# Fitting a nanobody to a bacterial RidA protein

An isoleucine sits in a loop of our target, a bacterial RidA/YER057c/UK114 superfamily protein, a few residues past two glutamates. Its oily, branched side chain and their negative charges bring very different chemistry to one short stretch of chain.

Target sequence: MKNIAINSKKAPAASGGYSQATLIKDATKLLFISGQIPESADGYTPDGFEPQCRLVWANVIAQLEAAEMIVANLTKVTVFLSSREYADLNSAIRQEYLGESKPSLTVIITGIFDEKWLLEIEAVAAA

Starting nanobody: QVQLVESGGGLVQAGDSLRLSCAASGRTFSTIYMGWFRQALGKEREFVAVIYWSGGSTYYTDSVKGRFTISRDNAKNTVYLQMNSLKPEDTAVYYCARYELRITPDGKLGGVALYWGQGTQVTVSS

Computed backbone of the complex, before any changes:
């Protein structure tokens, strides 16, 4: 499998921690990760954006593990934020969890199904 | 803080086998995986193999499947990479990695840590 970052010079440059597009060649597995919410396996949602964001990433990693994949297999990440005020911290935490990986990224400010959830993340991985 | 020490690298002939070891020491938290990455001269570091801590499942990059086997010894806090049927293309510095979820003293998730060893050279001559 080949994972190729595409950042056309005819469009705006990426601004850290993501690619403007991702070309996948010769993948034999695709994993679609449903929107992960800031809830633990036993139903706990922590207070505050940072602990919720870290828990959502832990939940994304748990789905990767179940599929025998790693964070480097992520190709697309979509982040739903409940408020613009979380934008900078979201970017910092996301880059921490992604390390050197630069998947394609969408971040949208929107209402989330439960008012206590400050974010939700869906993703796609390939191997 | 976790310290990782690799050993077992060296110069071997194509077709030979080699076993790398990575001993971990220091305080650990919720380990997700340990594994191996490698960097050939003039190339970017690439994923080789991981073993997930919770269930022991393994994942390999395509070029080493069937030739390399990752395993662990929990009593020794050590991970191994058995490398069989070595090829000149396997020549690289091999780095041990340990990926953890940090837990703060109050029991909350405090982020991630990816620890690296200093690397061990593997050279496969034709």
């Amino acid at each position: 499998m080949k994972n190729i970052a595409i950042n056309s010079k005819k469009a705006p440059a990426a601004s850290g921690g993501y690619s403007q597009a991702t070309l996948i060649k010769d993948a034999t597995k695709l994993l679609f990760i449903s929107g992960q919410i800031p809830e633990s396996a036993d139903g706990y949602t922590p207070d505050g954006f940072e602990p919720q964001c870290r828990l959502v990433w832990a939940n994304v990693i748990a789905q990767l593990e179940a599929a025998e994949m790693i964070v480097a297999n992520l190709t697309k990440v979509t982040v739903f934020l409940s408020s613009r005020e979380y934008a900078d911290l979201n970017s910092a935490i996301r880059q921490e969890y992604l390390g050197e990986s630069k998947p394609s990224l969408t971040v949208i400010i929107t209402g989330i199904f439960d008012e206590k959830w400050l974010l939700e993340i869906e993703a796609v991985a390939a191997a | 803080q976790v310290q990782l020490v690799e050993s077992g690298g060296g110069l071997v002939q194509a077709g030979d086998s080699l076993r790398l070891s990575c001993a971990a020491s220091g305080r650990t938290f919720s380990t997700i995986y340990m594994g191996w990455f490698r960097q050939a001269l003039g190339k970017e570091r690439e994923f080789v193999a991981v073993i997930y801590w919770s269930g022991g499942s393994t994942y390999y990059t395509d070029s080493v499947k069937g030739r390399f086997t990752i395993s662990r010894d929990n009593a020794k806090n050590t991970v191994y990479l058995q490398m069989n049927s070595l090829k000149p293309e396997d020549t690289a510095v091999y780095y041990c990695a340990r990926y953890e979820l940090r837990i703060t003293p109050d029991g909350k998730l405090g982020g991630v840590a990816l620890y690296w060893g200093q690397g061990t050279q593997v050279t496969v001559s034709s």

Every structure and binding effect here is predicted by computation, not measured at the bench. Residues are numbered sequentially along each chain, without an antibody numbering scheme. Each design is compared with the parent sequence, meaning the best one so far.

## The binding loops

The first design pairs S57L in the nanobody's CDR2 loop with L109Y in CDR3, and is predicted to be harmful. Both substitutions add bulk that could cover target surface. Neither this design nor the starting nanobody has a reliable binding pose, so contacts cannot explain the result.

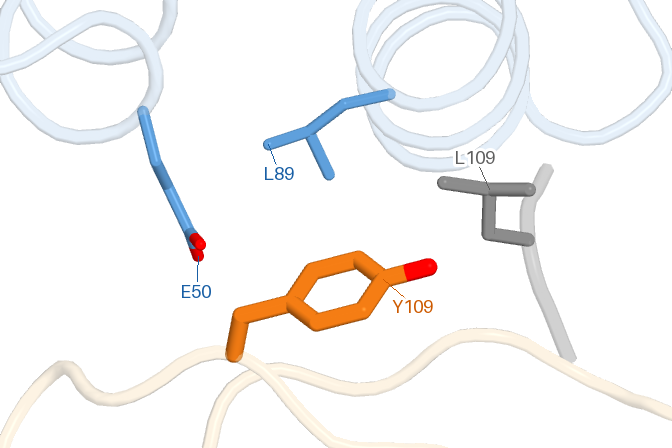
L109Y near target E50 and L89, with the old binder laid onto the new pose; close-ups show old side chains in gray, new ones in orange and target residues in blue. Throughout, dashed lines are the polar contacts of just the one model drawn; the text goes by what most predictions agree on, which may be fewer bonds.

With G55V/S57L, predicted affinity is lower. Two small CDR2 residues become hydrophobic, and the loop gives up a flexible glycine, but the nanobody still has no settled place on the target.

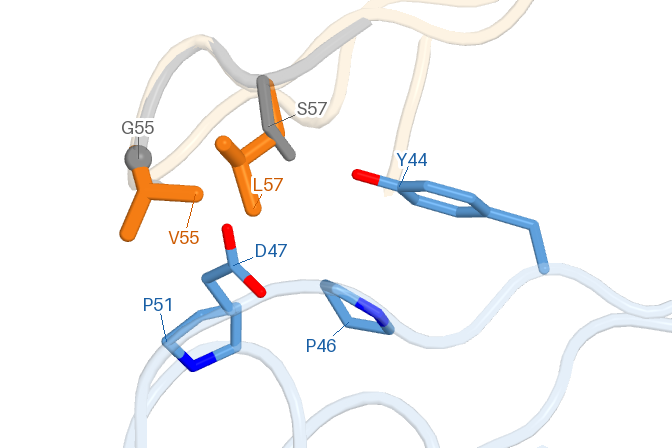
G55V and S57L with target Y44, P46, D47 and P51, the old binder laid onto the new pose.

S57R/Y99W has a negative predicted effect. It puts a positive charge in CDR2 and a larger aromatic group in CDR3, without a dependable pose to show a partner for either.

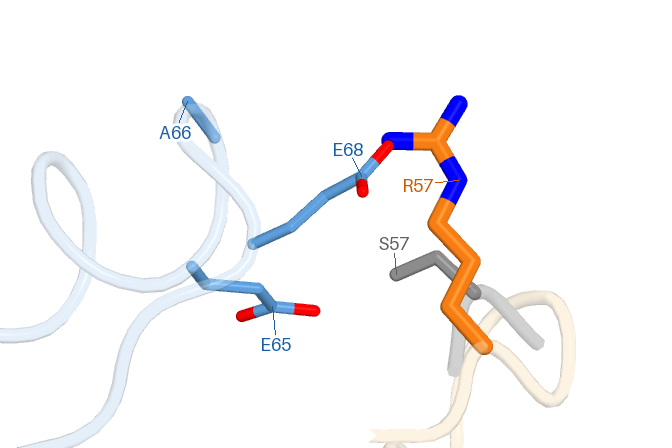
S57R alongside target E65, A66 and E68.

S54F/G55I/L109I is predicted to be damaging. Neighboring CDR2 positions gain oily side chains, while the CDR3 leucine becomes an isomer that branches closer to the backbone. The binding mode remains uncertain.

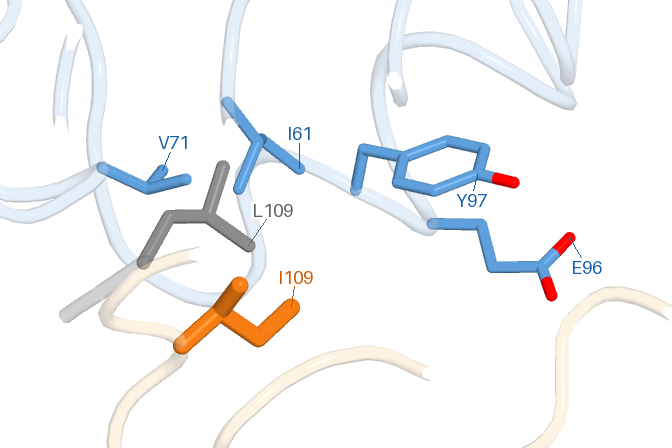
L109I with target I61, V71, E96 and Y97, the old binder superimposed on the new pose.

For I32S/L109Q, the predicted effect is negative. This time hydrophobic residues in CDR1 and CDR3 turn polar, which generally makes them costlier to bury, though there are no trustworthy contacts to check that idea against.

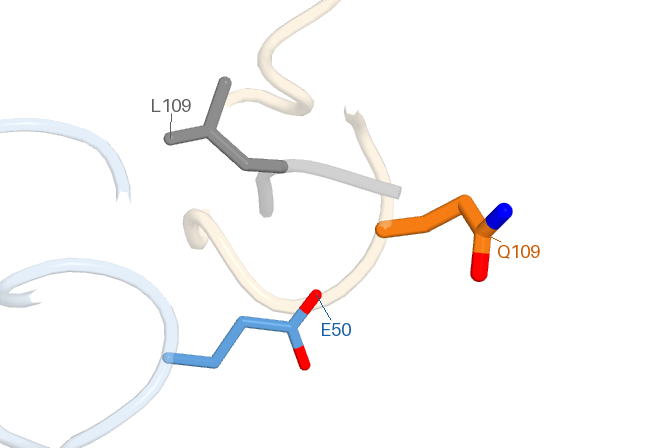
L109Q near target E50, with the old binder placed on the new pose.

## Around the tyrosines of CDR1 and CDR2

Y33D/T58D/G110S lowers predicted affinity. CDR1 trades an aromatic ring for a negative charge, CDR2 also gains an acid, and CDR3 loses a glycine. The pose is too uncertain to say which matters.

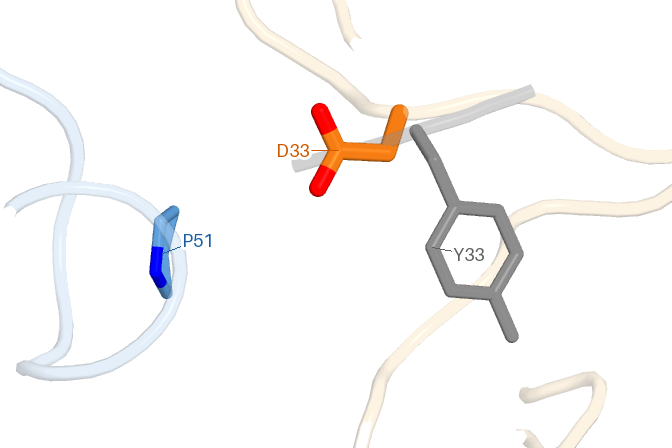
Y33D near target P51, with the old binder laid onto the new pose.

Y52N/Y59H is predicted to be harmful. Two CDR2 tyrosines give way to smaller polar residues with less surface for packing. No convincing complex emerges, and the starting nanobody remains the parent sequence.

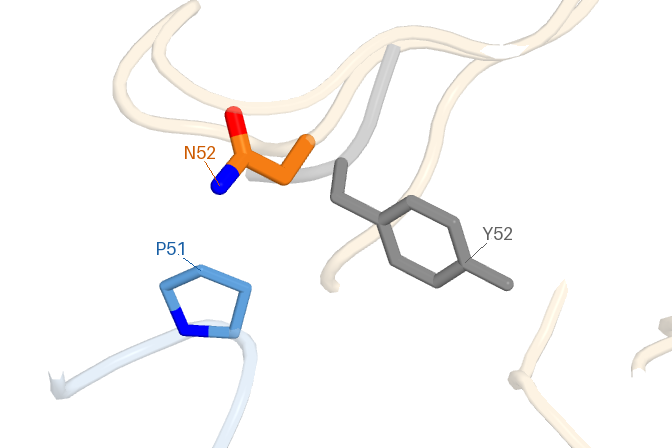
Y52N near target P51, with the old binder superimposed on the new pose.

G55S/Y59M/G111P is predicted to be helpful, and the nanobody now has a well-defined pose. In CDR2, S55 hydrogen-bonds to target E65, a natural partner for a hydroxyl, while the flexible M59 lies against the target loop at E68, M69 and I70. In CDR3, P111 only grazes target R54 and E96, although proline may also stiffen the loop. The substitutions arrive together, so none can take sole credit, and all three enter the parent sequence.

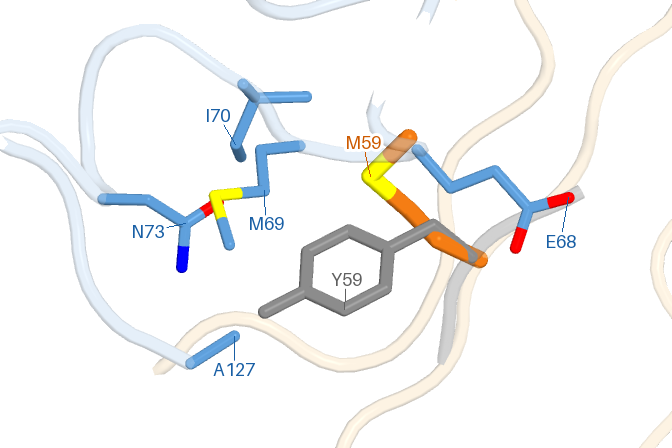
Y59M with target E68, M69, I70, N73 and A127.

## Along the target's helices

V50T/S55M/L109Q is predicted to be very damaging. In the parent sequence, binder V50 brushes target I70, S55 hydrogen-bonds to target E65, and L109 rests on the helix at target R54 and L55. Methionine cannot replace the serine's hydroxyl, and the other two substitutions put polar groups where hydrocarbon was. Any of these could explain why the defined pose disappears.

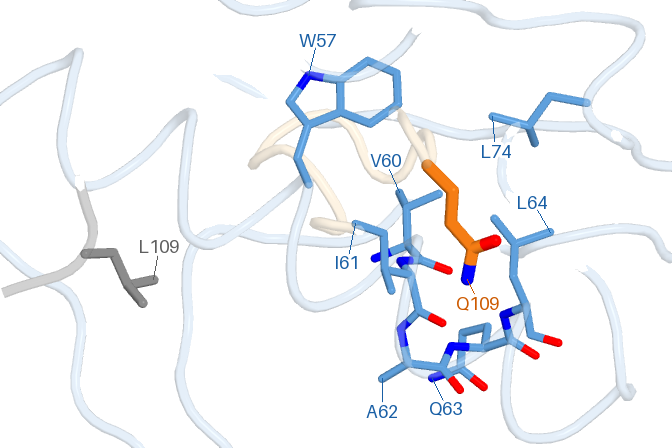
L109Q with target W57, V60, I61, A62, Q63, L64 and L74, the variant laid onto the earlier design's pose.

Y52L/S55A/V112D gives much lower predicted affinity, again with no reliable pose. Binder Y52 ordinarily packs against target E65 and I70 and hydrogen-bonds to the backbone of M69. Leucine has no hydroxyl for that bond, just as alanine at 55 has none for target E65. Binder V112 makes a backbone hydrogen bond to target E96 and nestles against E96 and Y97, so an aspartate there would plausibly be repelled by the glutamate.

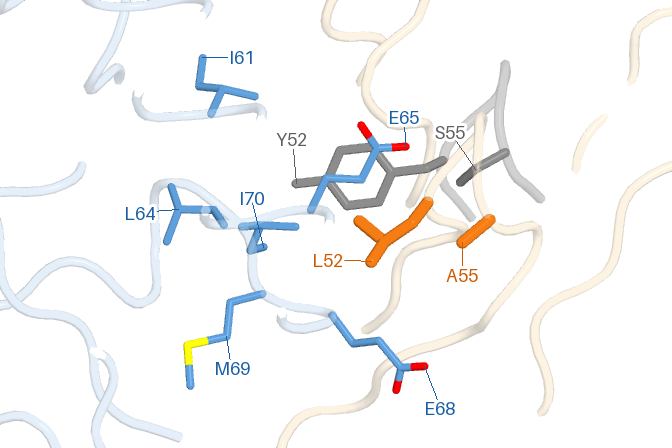
Y52L and S55A with target I61, L64, E65, E68, M69 and I70.

S57L/K108G/L109Y has a positive predicted effect and becomes the parent sequence. Where binder S57 makes no lasting contact, leucine reaches target E65 and E68; even glutamates have hydrocarbon stems to pack against. Binder Y109 keeps the old leucine's contacts with target R54 and L55, and its larger side chain extends to A58 on the next helical turn. Position 108 has no steady contact as either lysine or glycine.

S57L/L109Y is the same pair that is predicted to be harmful in the starting nanobody. The extra bulk may pay off only once a pose is established, or K108G may contribute by changing the loop's shape. These designs cannot separate the two explanations.

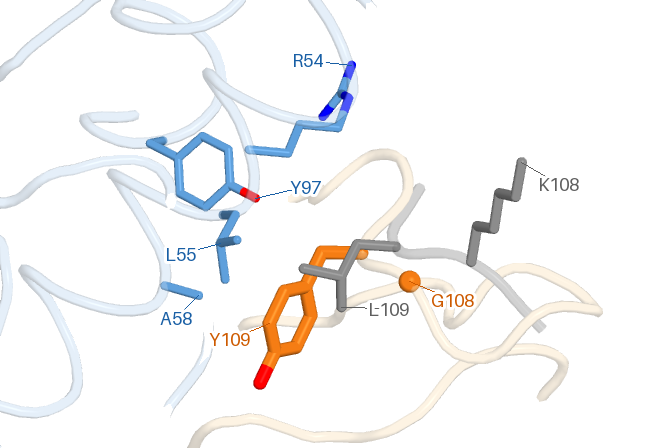
K108G and L109Y with target R54, L55, A58 and Y97.

Y99F/L101I, both in CDR3, is predicted to be advantageous and is carried forward. Binder Y99 touches target I61, V71 and Y97 and hydrogen-bonds to the Y97 backbone. Phenylalanine retains the packing with I61 and Y97 but loses the bond and the V71 contact. Binder position 101 just skims target Y97 before and after. The contacts alone do not explain the gain, though a purely hydrophobic ring may be easier to bury here.

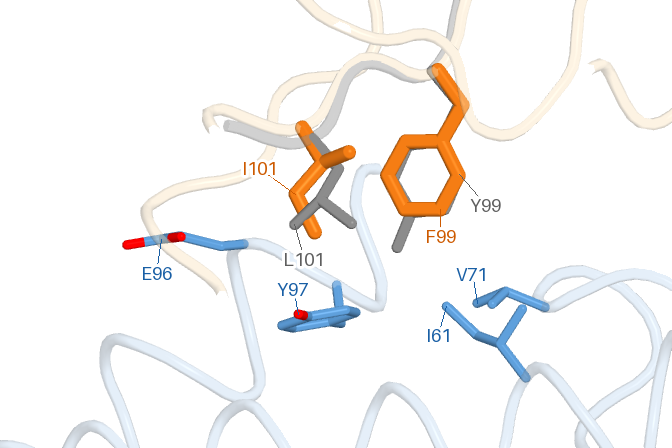
Y99F and L101I with target I61, V71, E96 and Y97.

## The loop around target I70

The predicted effect of Y33R/G110A is strongly negative, and the pose becomes uncertain. In the parent sequence, binder Y33 leans on target I70, a hydrophobic partner probably less suited to a charged arginine. Binder G110 hydrogen-bonds through its backbone to target R54. Alanine has the same backbone groups, but its methyl could crowd the site or disfavor the necessary bend.

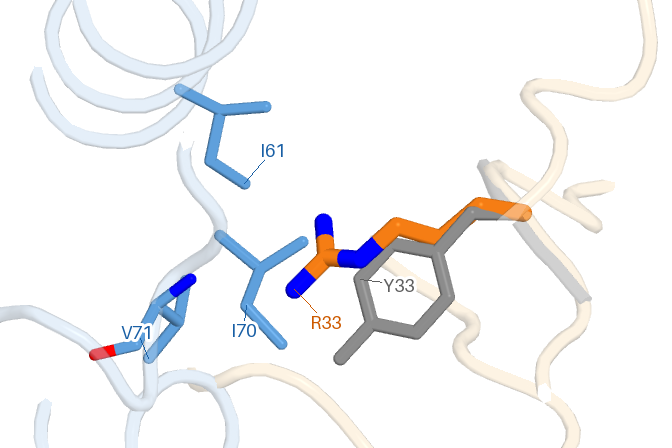
Y33R with target I61, I70 and V71, the variant laid onto the earlier design's pose.

Y52W/V112I is predicted to be very harmful, leaving no dependable pose. Tryptophan lacks the hydroxyl with which binder Y52 can bond to the target M69 backbone, and it needs more room beside target E65 and I70. Isoleucine adds a carbon where binder V112 fits against target E96 and Y97. Both substitutions look conservative, which suggests that at least one of these positions needs a precise fit.

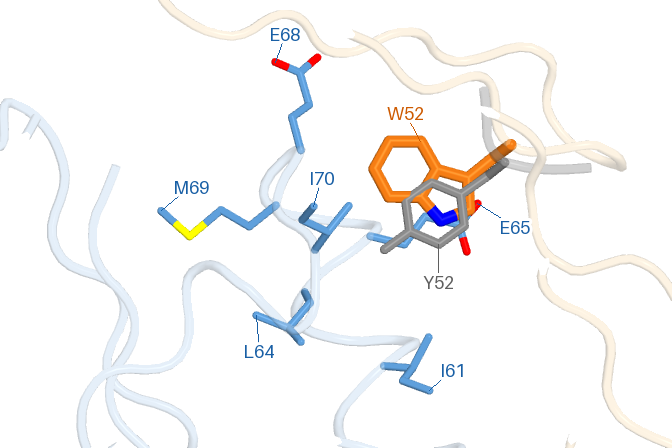
Y52W with target I61, L64, E65, E68, M69 and I70.

With M59Y/A113K, predicted affinity is higher, and both substitutions are kept. Restoring the original tyrosine at binder position 59 preserves methionine's contacts with target E68, M69 and I70, extends the packing to N73 and A127, and adds a hydrogen bond to N73. Position 113 in CDR3 has no persistent target contact with either residue, so the contacts point toward the tyrosine, though no design isolates it.

The predicted gain comes despite losses elsewhere: binder R45 gives up a salt bridge to target E100, and binder F99 no longer rests on target Y97.

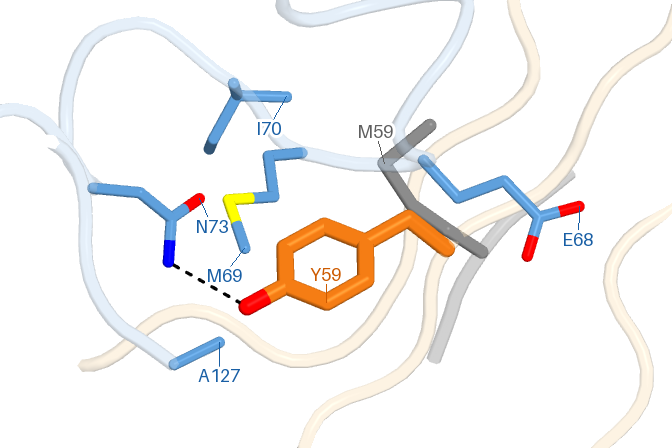
M59Y with target E68, M69, I70, N73 and A127.

## The whole interface

This last design is the best overall, with much higher predicted affinity than the starting nanobody and a confidently modelled interface. It carries G55S/S57L/Y99F/L101I/K108G/L109Y/G111P/A113K.

Final sequence: QVQLVESGGGLVQAGDSLRLSCAASGRTFSTIYMGWFRQALGKEREFVAVIYWSSGLTYYTDSVKGRFTISRDNAKNTVYLQMNSLKPEDTAVYYCARFEIRITPDGGYGPVKLYWGQGTQVTVSS

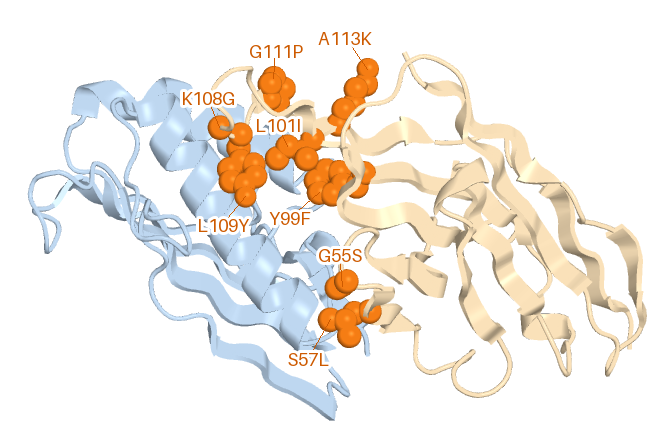
The final complex, with the target in pale blue, the binder in pale orange and side chains that differ from the start as orange spheres.

The predictions favor a binder that surrounds target I70 with aromatic and hydrophobic side chains, here Y33, framework F47, V50, Y52 and Y59. Tyrosine suits positions 52 and 59, where it combines packing with hydrogen bonds to the target's M69 backbone and to N73, respectively. Beside target E65, the favored arrangement is a small hydrogen-bond donor at binder position 55 and a leucine at 57.

Along the helices, the predictions favor hydrophobic binder residues I32 and F99 against target I61, and a broad ring at binder position 109 across target R54, L55 and A58. The binder's compact G110, P111 and V112 then supply backbone hydrogen bonds to target R54 and E96, along with packing on those residues and Y97.

The predictions disfavor designs that put a charge at binder position 33 or 112, replace Y52, remove the hydroxyl at 55, put polar residues such as threonine at 50 or glutamine at 109, or enlarge 110 or 112. Each of those warnings comes from substitutions made in combination, so they mark the likely sensitive positions without fixing the blame on any one.